Side-chain replacements in an antibody Fv modelled against phosphocarrier protein HPr

Target, bacterial phosphocarrier protein HPr: MEIKISVSQKLKILIYPGLHARPGSEFVKYCQQFDSDVEIKVGDKTANGKSLLSLFKIEPKQFSIIDLHITGSDEEELMENLINWKTEAYSSKDDFDNENIEEEELQVFETVDDE

Starting Fv: VH: DVQLQESGPSLVKPSQTLSLTCSVTGDSIRSSSWSWIRKFPGNRLEYMGYVKSNGEAYYNPSLKSRISITRDTSKNQYYLDLNSVTTEDTATYYCANHMLRYWGQGTLVTVSA VL: DIVLTQSPATLSVTPGNSVSLSCRASQSVFNNLHWYQQKSHESPRLLIKFASKSASGIPSRFSGSGSGTDFTLSINSVETEDFGMYFCQQNKEIIFTFGGGTKLEIK

The two are predicted to dock like this:
Amino acid sequence: MEIKISVSQKLKILIYPGLHARPGSEFVKYCQQFDSDVEIKVGDKTANGKSLLSLFKIEPKQFSIIDLHITGSDEEELMENLINWKTEAYSSKDDFDNENIEEEELQVFETVDDE
Amino acid sequence: DVQLQESGPSLVKPSQTLSLTCSVTGDSIRSSSWSWIRKFPGNRLEYMGYVKSNGEAYYNPSLKSRISITRDTSKNQYYLDLNSVTTEDTATYYCANHMLRYWGQGTLVTVSA
Amino acid sequence: DIVLTQSPATLSVTPGNSVSLSCRASQSVFNNLHWYQQKSHESPRLLIKFASKSASGIPSRFSGSGSGTDFTLSINSVETEDFGMYFCQQNKEIIFTFGGGTKLEIK
């Protein structure tokens, strides 16, 4: 078995409700375009970023800190695309609950620097 | 450094299959995804499709019945086959990596009787 | 298909002046919009990624802005080496599309 070099980044989820429902399925579809394996860690739980069923088991919520681990030939390109990723979403539960507020194009992730 | 080089015929007759080769140096094609793009006279670019490291290919719907992108990892080459060409397929054909960061120099293919 | 419409088709400029090139998408591509330059007899070269981020080695006179459906490439103080074709490209969809291009030429 060959040891692969990977890229890792801690990310804070900015959108409501997080990476499930439509934003979750969009995340999975986006990752599936790339060759690299994608692993998402939240605490001691792990999900495959290319599997919707796997992602639903951990349901990363708004403002959760996730560890994103990407391994493969296009790992840096995929990480860059995800860090810059925007989608239609709500910025808060209050906005979601307000029938007069529509989704807007929002940055999904904020990078969290390790100390 | 990754380098890509297109090769194949410069002239193809209508109704024939256009077959091009992209030779890749500086990286193994086995672990990466690779694209074909073409530029028509008049400077219009068209993304034709790509092949992933697992051999799956994704094609522009406008070409879906005519296009095939395949690879031979032992030769570090990938290929474009475009069936049933017409003069409207005259273009400069480029190979590139999936995210279009590395491009070949392009090869002009003319479809003419 | 996401259609990218670039304008103007041709832009004549005297070196030293500044220009702006437009790209409009038929539906939102968010910030998944990239700009390429293609000079005569060369392959396309990535200039701007994700609407506004410079690619490695790109002169600071090139900048991008916009999100959603309306995007702009700006070139401050155009230099003679800048003349050529400019294309926008989206990767929001699995099958990428390109704009029709803007030709930047000497006035």

All structures here were predicted, and every verdict on binding was computed from their interfaces, with nothing measured. Binder residues carry the label VH or VL and are numbered sequentially along each chain, without an antibody numbering scheme.

In the starting model, VH covered target Q32 to D35. VH S33 and VH S53 hydrogen-bonded to target D35 through backbone and side chain alike, while VH Y50 and VH K52 bonded to the backbone of target Q33 and Q32, respectively. VH S31 and VH S32 reached target S73, and VH M99 lay against target F34 and E77. VL took the helical patch of target E80, N81 and N84, with VL F50 resting across it and VL K49 forming a salt bridge to target E80. Farther along, VL F30 covered the target strand residues K86, T87, E88 and E105.

When it came to VL F50M, predicted binding to the target got worse. The phenylalanine in CDR-L2 had rested on target E80, N81 and N84, and with methionine there the complex could not be placed reliably. Methionine is also hydrophobic, but its flexible chain was probably a poor substitute for a broad, rigid ring against this helix. The starting design was kept.

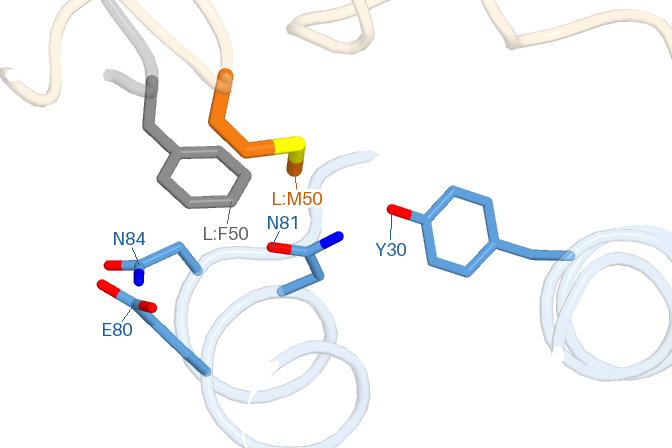
VL F50M near target Y30, E80, N81 and N84, with the old side chain in gray, the new one in orange and target residues in blue. Throughout, dashed lines are the polar contacts of just the one model drawn; some don't hold up in repeat predictions, and the text doesn't count them.

For VH S33T, computed binding was lower than for the starting design. The serine in CDR-H1 had bonded to target D35 through its backbone and its hydroxyl, and the variant gave no dependable pose. Threonine retains a hydroxyl, so the loss suggested that its extra methyl group crowded the site or turned the hydroxyl away from the carboxylate. Serine stayed.

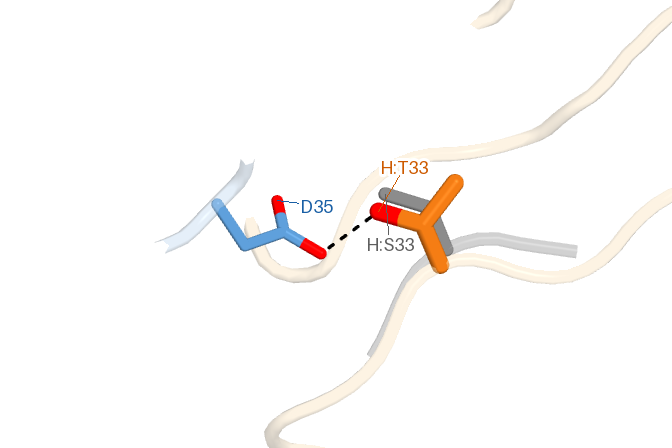
VH S33T beside target D35.

All told, the variant with VH S31G and VH S32H was predicted to bind more weakly. These CDR-H1 serines had hydrogen-bonded to target S73, VH S31 by its backbone, and the new model was too uncertain to show what became of those bonds. Glycine may have loosened the loop, or histidine may have been too large, but this variant could not separate the effects. Neither replacement was kept.

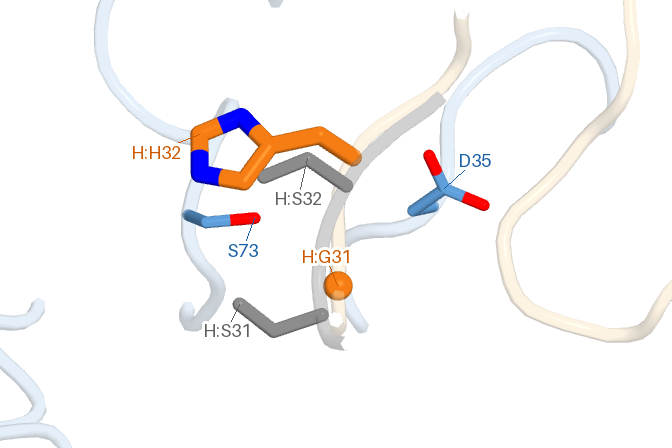
VH S31G and VH S32H with target D35 and S73.

VH N54D together with VL F30Y yielded a binder expected to grip the target more firmly than the starting design. VH position 54, in CDR-H2, made no lasting target contact as asparagine or as aspartate. In CDR-L1, the tyrosine covered target K86, T87, E88 and E105 just as the phenylalanine had. A ring bearing a hydroxyl might suit so polar a patch, but the unchanged contacts did not explain the gain, and neither replacement could be credited alone. Both were carried forward in the best design so far.

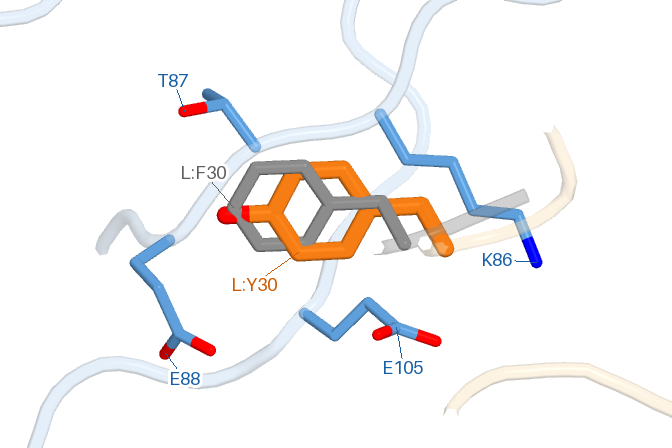
VL F30Y against target K86, T87, E88 and E105.

VH S32H on its own: a far worse binder, by prediction, than the best design so far. The serine had hydrogen-bonded to target S73, whereas the histidine variant found no trustworthy placement. Histidine had now appeared here in two losing variants, which suggested that its ring fitted poorly where a small hydroxyl had met the target loop. It was dropped.

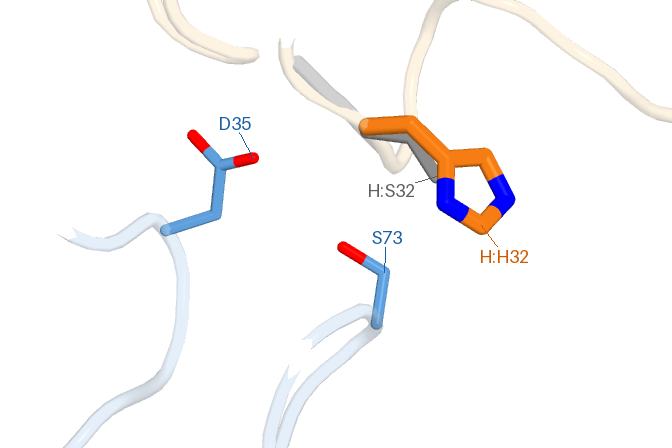
VH S32H near target D35 and S73.

As for VH I29D, modelled binding got far better. The isoleucine in CDR-H1 had made no regular contact with the target, and the aspartate only grazed target S73. Elsewhere, VH H98 in CDR-H3 came to rest against target F34. So light a touch from the aspartate seemed too little to explain so large a gain, and the exchange of a hydrophobic side chain for a charged one may instead have altered how the loops sat. This variant became the best design so far.

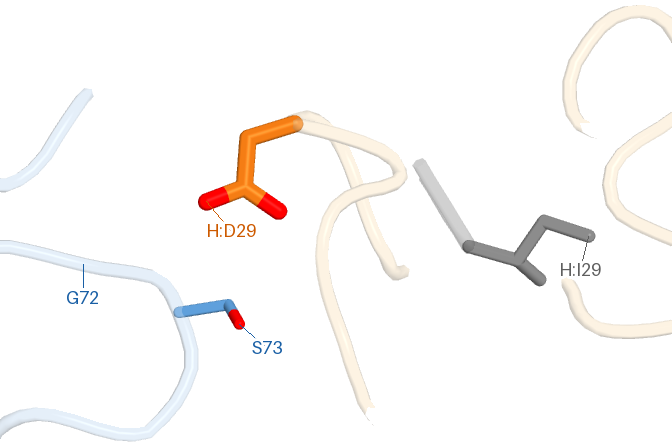
VH I29D near target G72 and S73, with the previous binder superimposed on the new pose.

For VL F50L, predicted binding was far lower. Leucine still lay against target E80, N81 and N84, but the contacts changed elsewhere. VH Y50 and VH K52 lost their bonds to the backbone of target Q33 and Q32, and VH K52 no longer leaned on target Q33. New hydrogen bonds joined VH H98 to the backbone of target Q33, VL N32 to target Y30, and VL S67 to target E105, evidently without making up the loss. The flat ring may have helped to seat the whole Fv in a way that leucine could not, and it was retained.

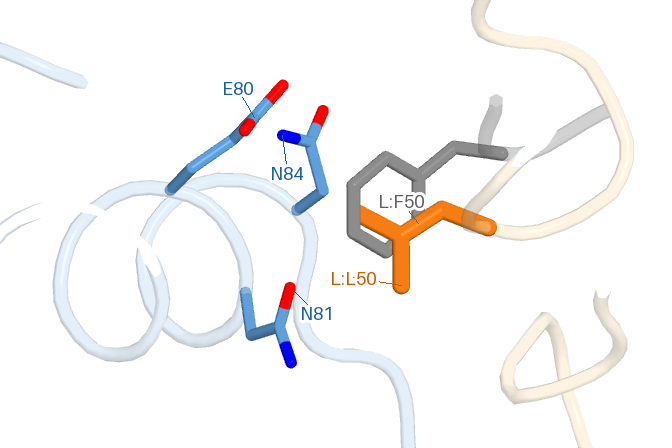
VL F50L against target E80, N81 and N84.

Overall, the VH S33R variant was computed to bind much more weakly than the best design so far. The serine's backbone and side-chain bonds to target D35 gave way to a complex too uncertain to interpret. Arginine can pair with aspartate, but the backbone here was already within hydrogen-bonding distance of target D35, probably leaving little room for a long side chain. The replacement was set aside.

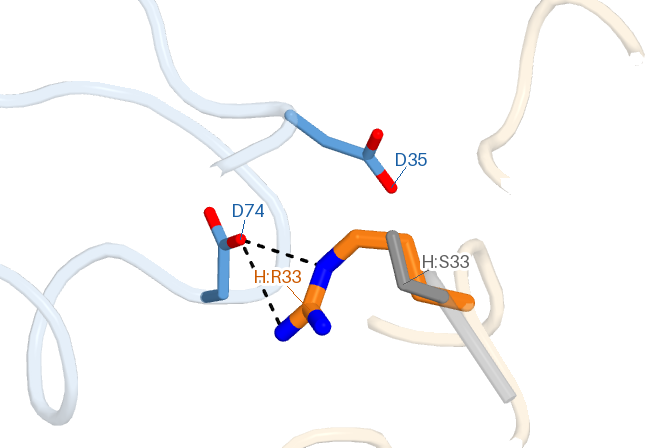
VH S33R with target D35 and D74.

VH H98I with VH R101N gave a binder predicted to hold the target far less firmly than the best design so far. In CDR-H3, the histidine had sat against target Q33 and F34, and the arginine had just brushed target E77. No reliable arrangement emerged for the variant. Losing the ring's packing or losing a positive charge near an acidic patch could each have mattered, and their shares remained unknown. Neither replacement went forward.

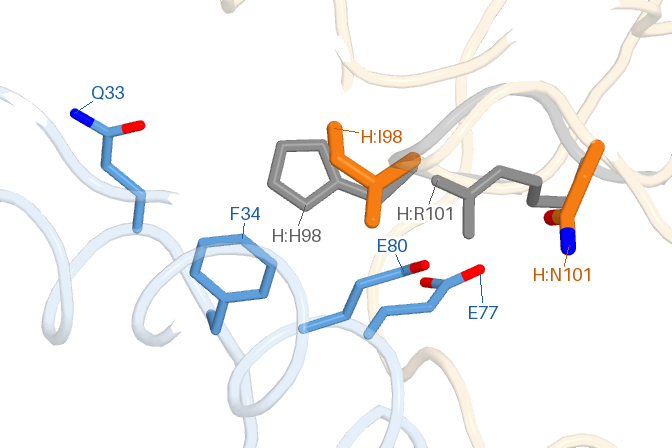
VH H98I and VH R101N with target Q33, F34, E77 and E80, the variant superimposed on the earlier design's pose.

VH S33K plus VL S28K: a much worse binder in the prediction. VH S33 had bonded to target D35 and VL S28, in CDR-L1, to target E105, and the model could not settle where the lysines went. Each put a positive charge where a serine had met a carboxylate, so charge pairing was apparently not enough. Crowding at VH position 33 would fit the earlier results, although the VL replacement might also have contributed. Both serines stayed.

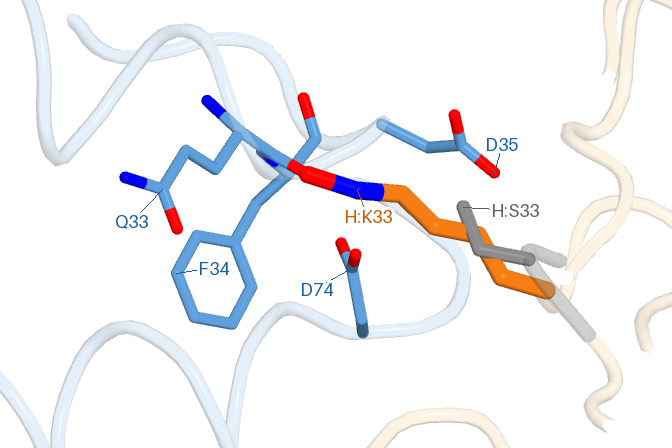
VH S33K among target Q33, F34, D35 and D74.

When it came to VH S33A with VH Y50L, computed binding got far worse. Alanine kept the backbone bond to target D35 but had no hydroxyl for the side-chain bond. In CDR-H2, the tyrosine had bonded to the backbone of target Q33, while leucine made no consistent target contact. The missing hydroxyls were a plausible cause, though the cost could not be assigned to either one. The variant was discarded.

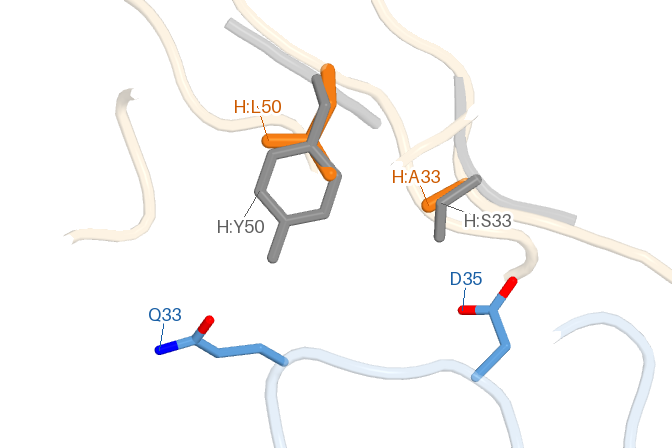
VH S33A and VH Y50L beside target Q33 and D35.

For VL F50I, modelled binding was lower than for the best design so far. Isoleucine kept the packing against target N81 and N84 but lost target E80, and the Fv shifted on the target. VH S31 lost its bond to target S73, and VH Y50 and VH K52 lost theirs to the backbone of target Q33 and Q32. Bonds appeared from VH H98 to the backbone of target Q33 and from VL S67 to target E105. As with leucine, a change in VL had disturbed VH contacts, supporting the idea that the ring helped to position the binder. Phenylalanine stayed.

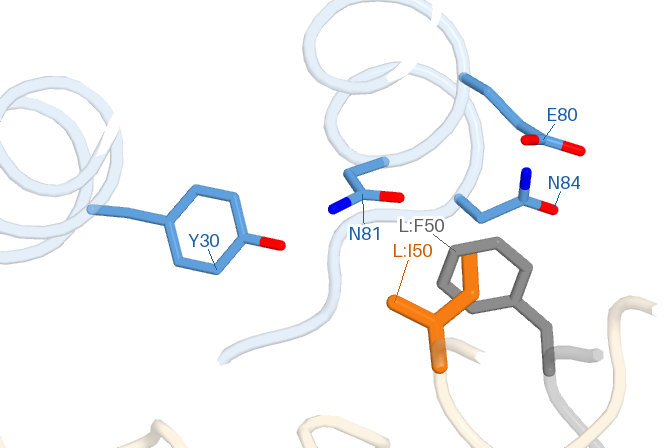
VL F50I near target Y30, E80, N81 and N84.

All told, the VH S28A variant was predicted to bind about as well as the best design so far. Neither serine nor alanine at this CDR-H1 position kept up any contact with the target, so this hydroxyl probably contributed little to the interface. The replacement was not carried forward.

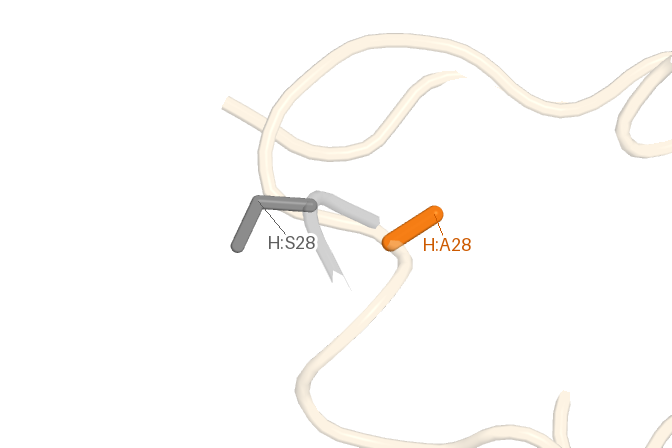
VH S28A, with the previous binder superimposed on the new pose and no target residue near enough to draw.

VH S33K combined with VL N31S yielded a binder expected to grip far less firmly than the best design so far. VH S33 had held target D35, while VL N31 in CDR-L1 had bonded to the backbone of target N84 and lain against target K86. The variant's placement was too doubtful to read new contacts from it. Lysine may again have crowded target D35, and the shorter serine may have fallen short of target N84, but neither effect was isolated. Both replacements were dropped.

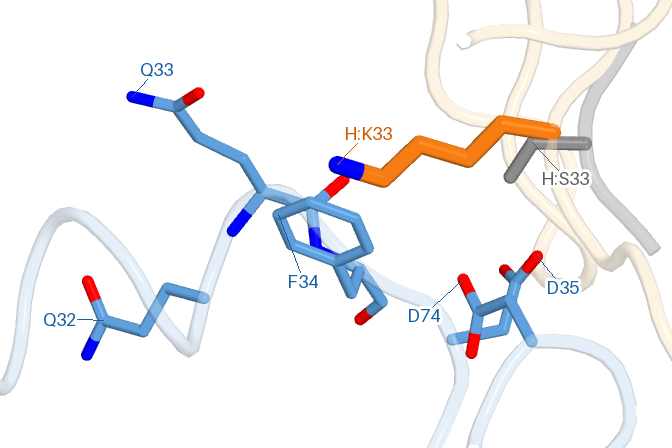
VH S33K with target Q32, Q33, F34, D35 and D74, the variant superimposed on the earlier design's pose.

VH S31K: essentially no change in predicted binding. Lysine made the same backbone hydrogen bond to target S73 that serine had made. Because this CDR-H1 contact ran through the main chain, the side chain could presumably grow and take on a charge at little cost. The best design so far stayed as it was.

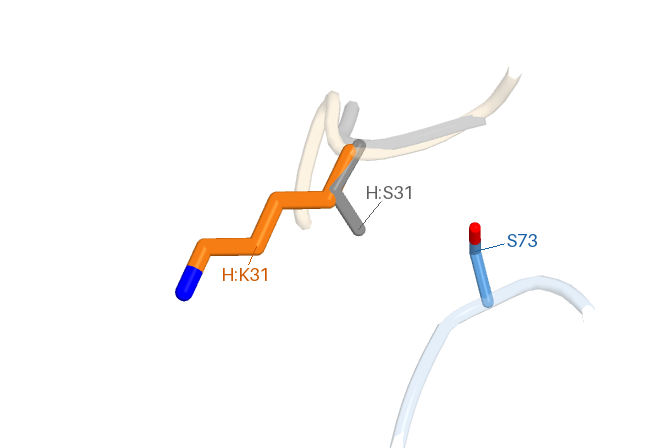
VH S31K beside target S73.

As for VH W34I, computed binding got better. Neither the tryptophan nor the isoleucine at this CDR-H1 position had a persistent contact with the target, so the contacts did not account for the gain. The position adjoined VH S33, and a smaller hydrophobic side chain might have adjusted the packing beneath the loop that held target D35. The replacement was kept.

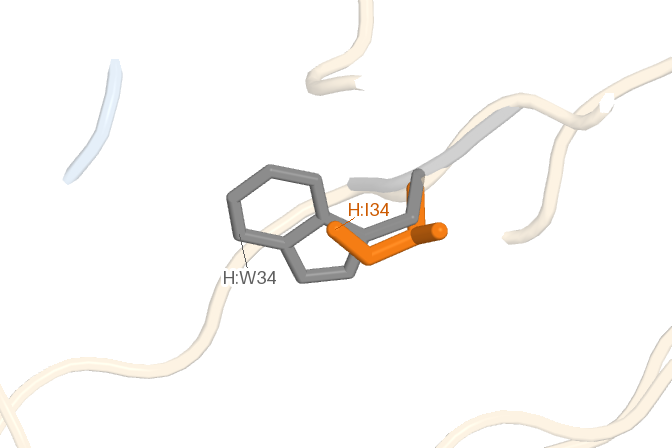
VH W34I, with no target residue close enough to be shown.

The best design overall carried VH I29D, VH W34I, VH N54D and VL F30Y. It was predicted to bind far better than the starting Fv, and its interface was modelled with confidence.

Final Fv: VH: DVQLQESGPSLVKPSQTLSLTCSVTGDSDRSSSISWIRKFPGNRLEYMGYVKSDGEAYYNPSLKSRISITRDTSKNQYYLDLNSVTTEDTATYYCANHMLRYWGQGTLVTVSA VL: DIVLTQSPATLSVTPGNSVSLSCRASQSVYNNLHWYQQKSHESPRLLIKFASKSASGIPSRFSGSGSGTDFTLSINSVETEDFGMYFCQQNKEIIFTFGGGTKLEIK

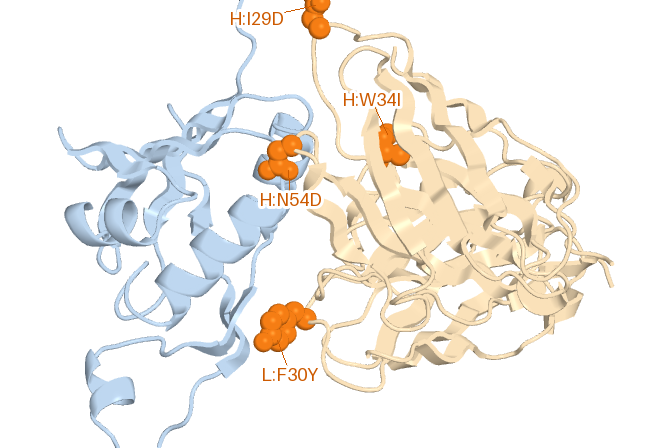
The whole final complex, with the target in pale blue, the binder in pale orange and the side chains that differ from the start as orange spheres.

Most starting contacts survived in this model. In addition, VH R30 bonded to the backbone of target G72 and lay against target G72 and S73, VH N97 bonded to target E77, and VH H98 rested on target F34. The bonds from VH S32 to target S73 and from VL S67 to target E105 were no longer seen.

Against this target, the predictions favored a small hydroxyl side chain at VH S33, holding target D35 alongside VH S53, and an aromatic ring at VL F50 across target E80, N81 and N84. They also favored designs that kept the hydrogen-bonding side chains of VH Y50, VL S28 and VL N31, along with VH H98 and VH R101, though these were changed only in pairs. The gains came from aspartate at VH 29, isoleucine at VH 34, and aspartate at VH 54 paired with tyrosine at VL 30, mostly positions with little or no direct target contact. VH 28 tolerated alanine and VH 31 tolerated lysine. The predictions disfavored histidine at VH 32, branched or long side chains at VH 33 even when their charge complemented target D35, and non-aromatic hydrophobic substitutes for the ring at VL 50.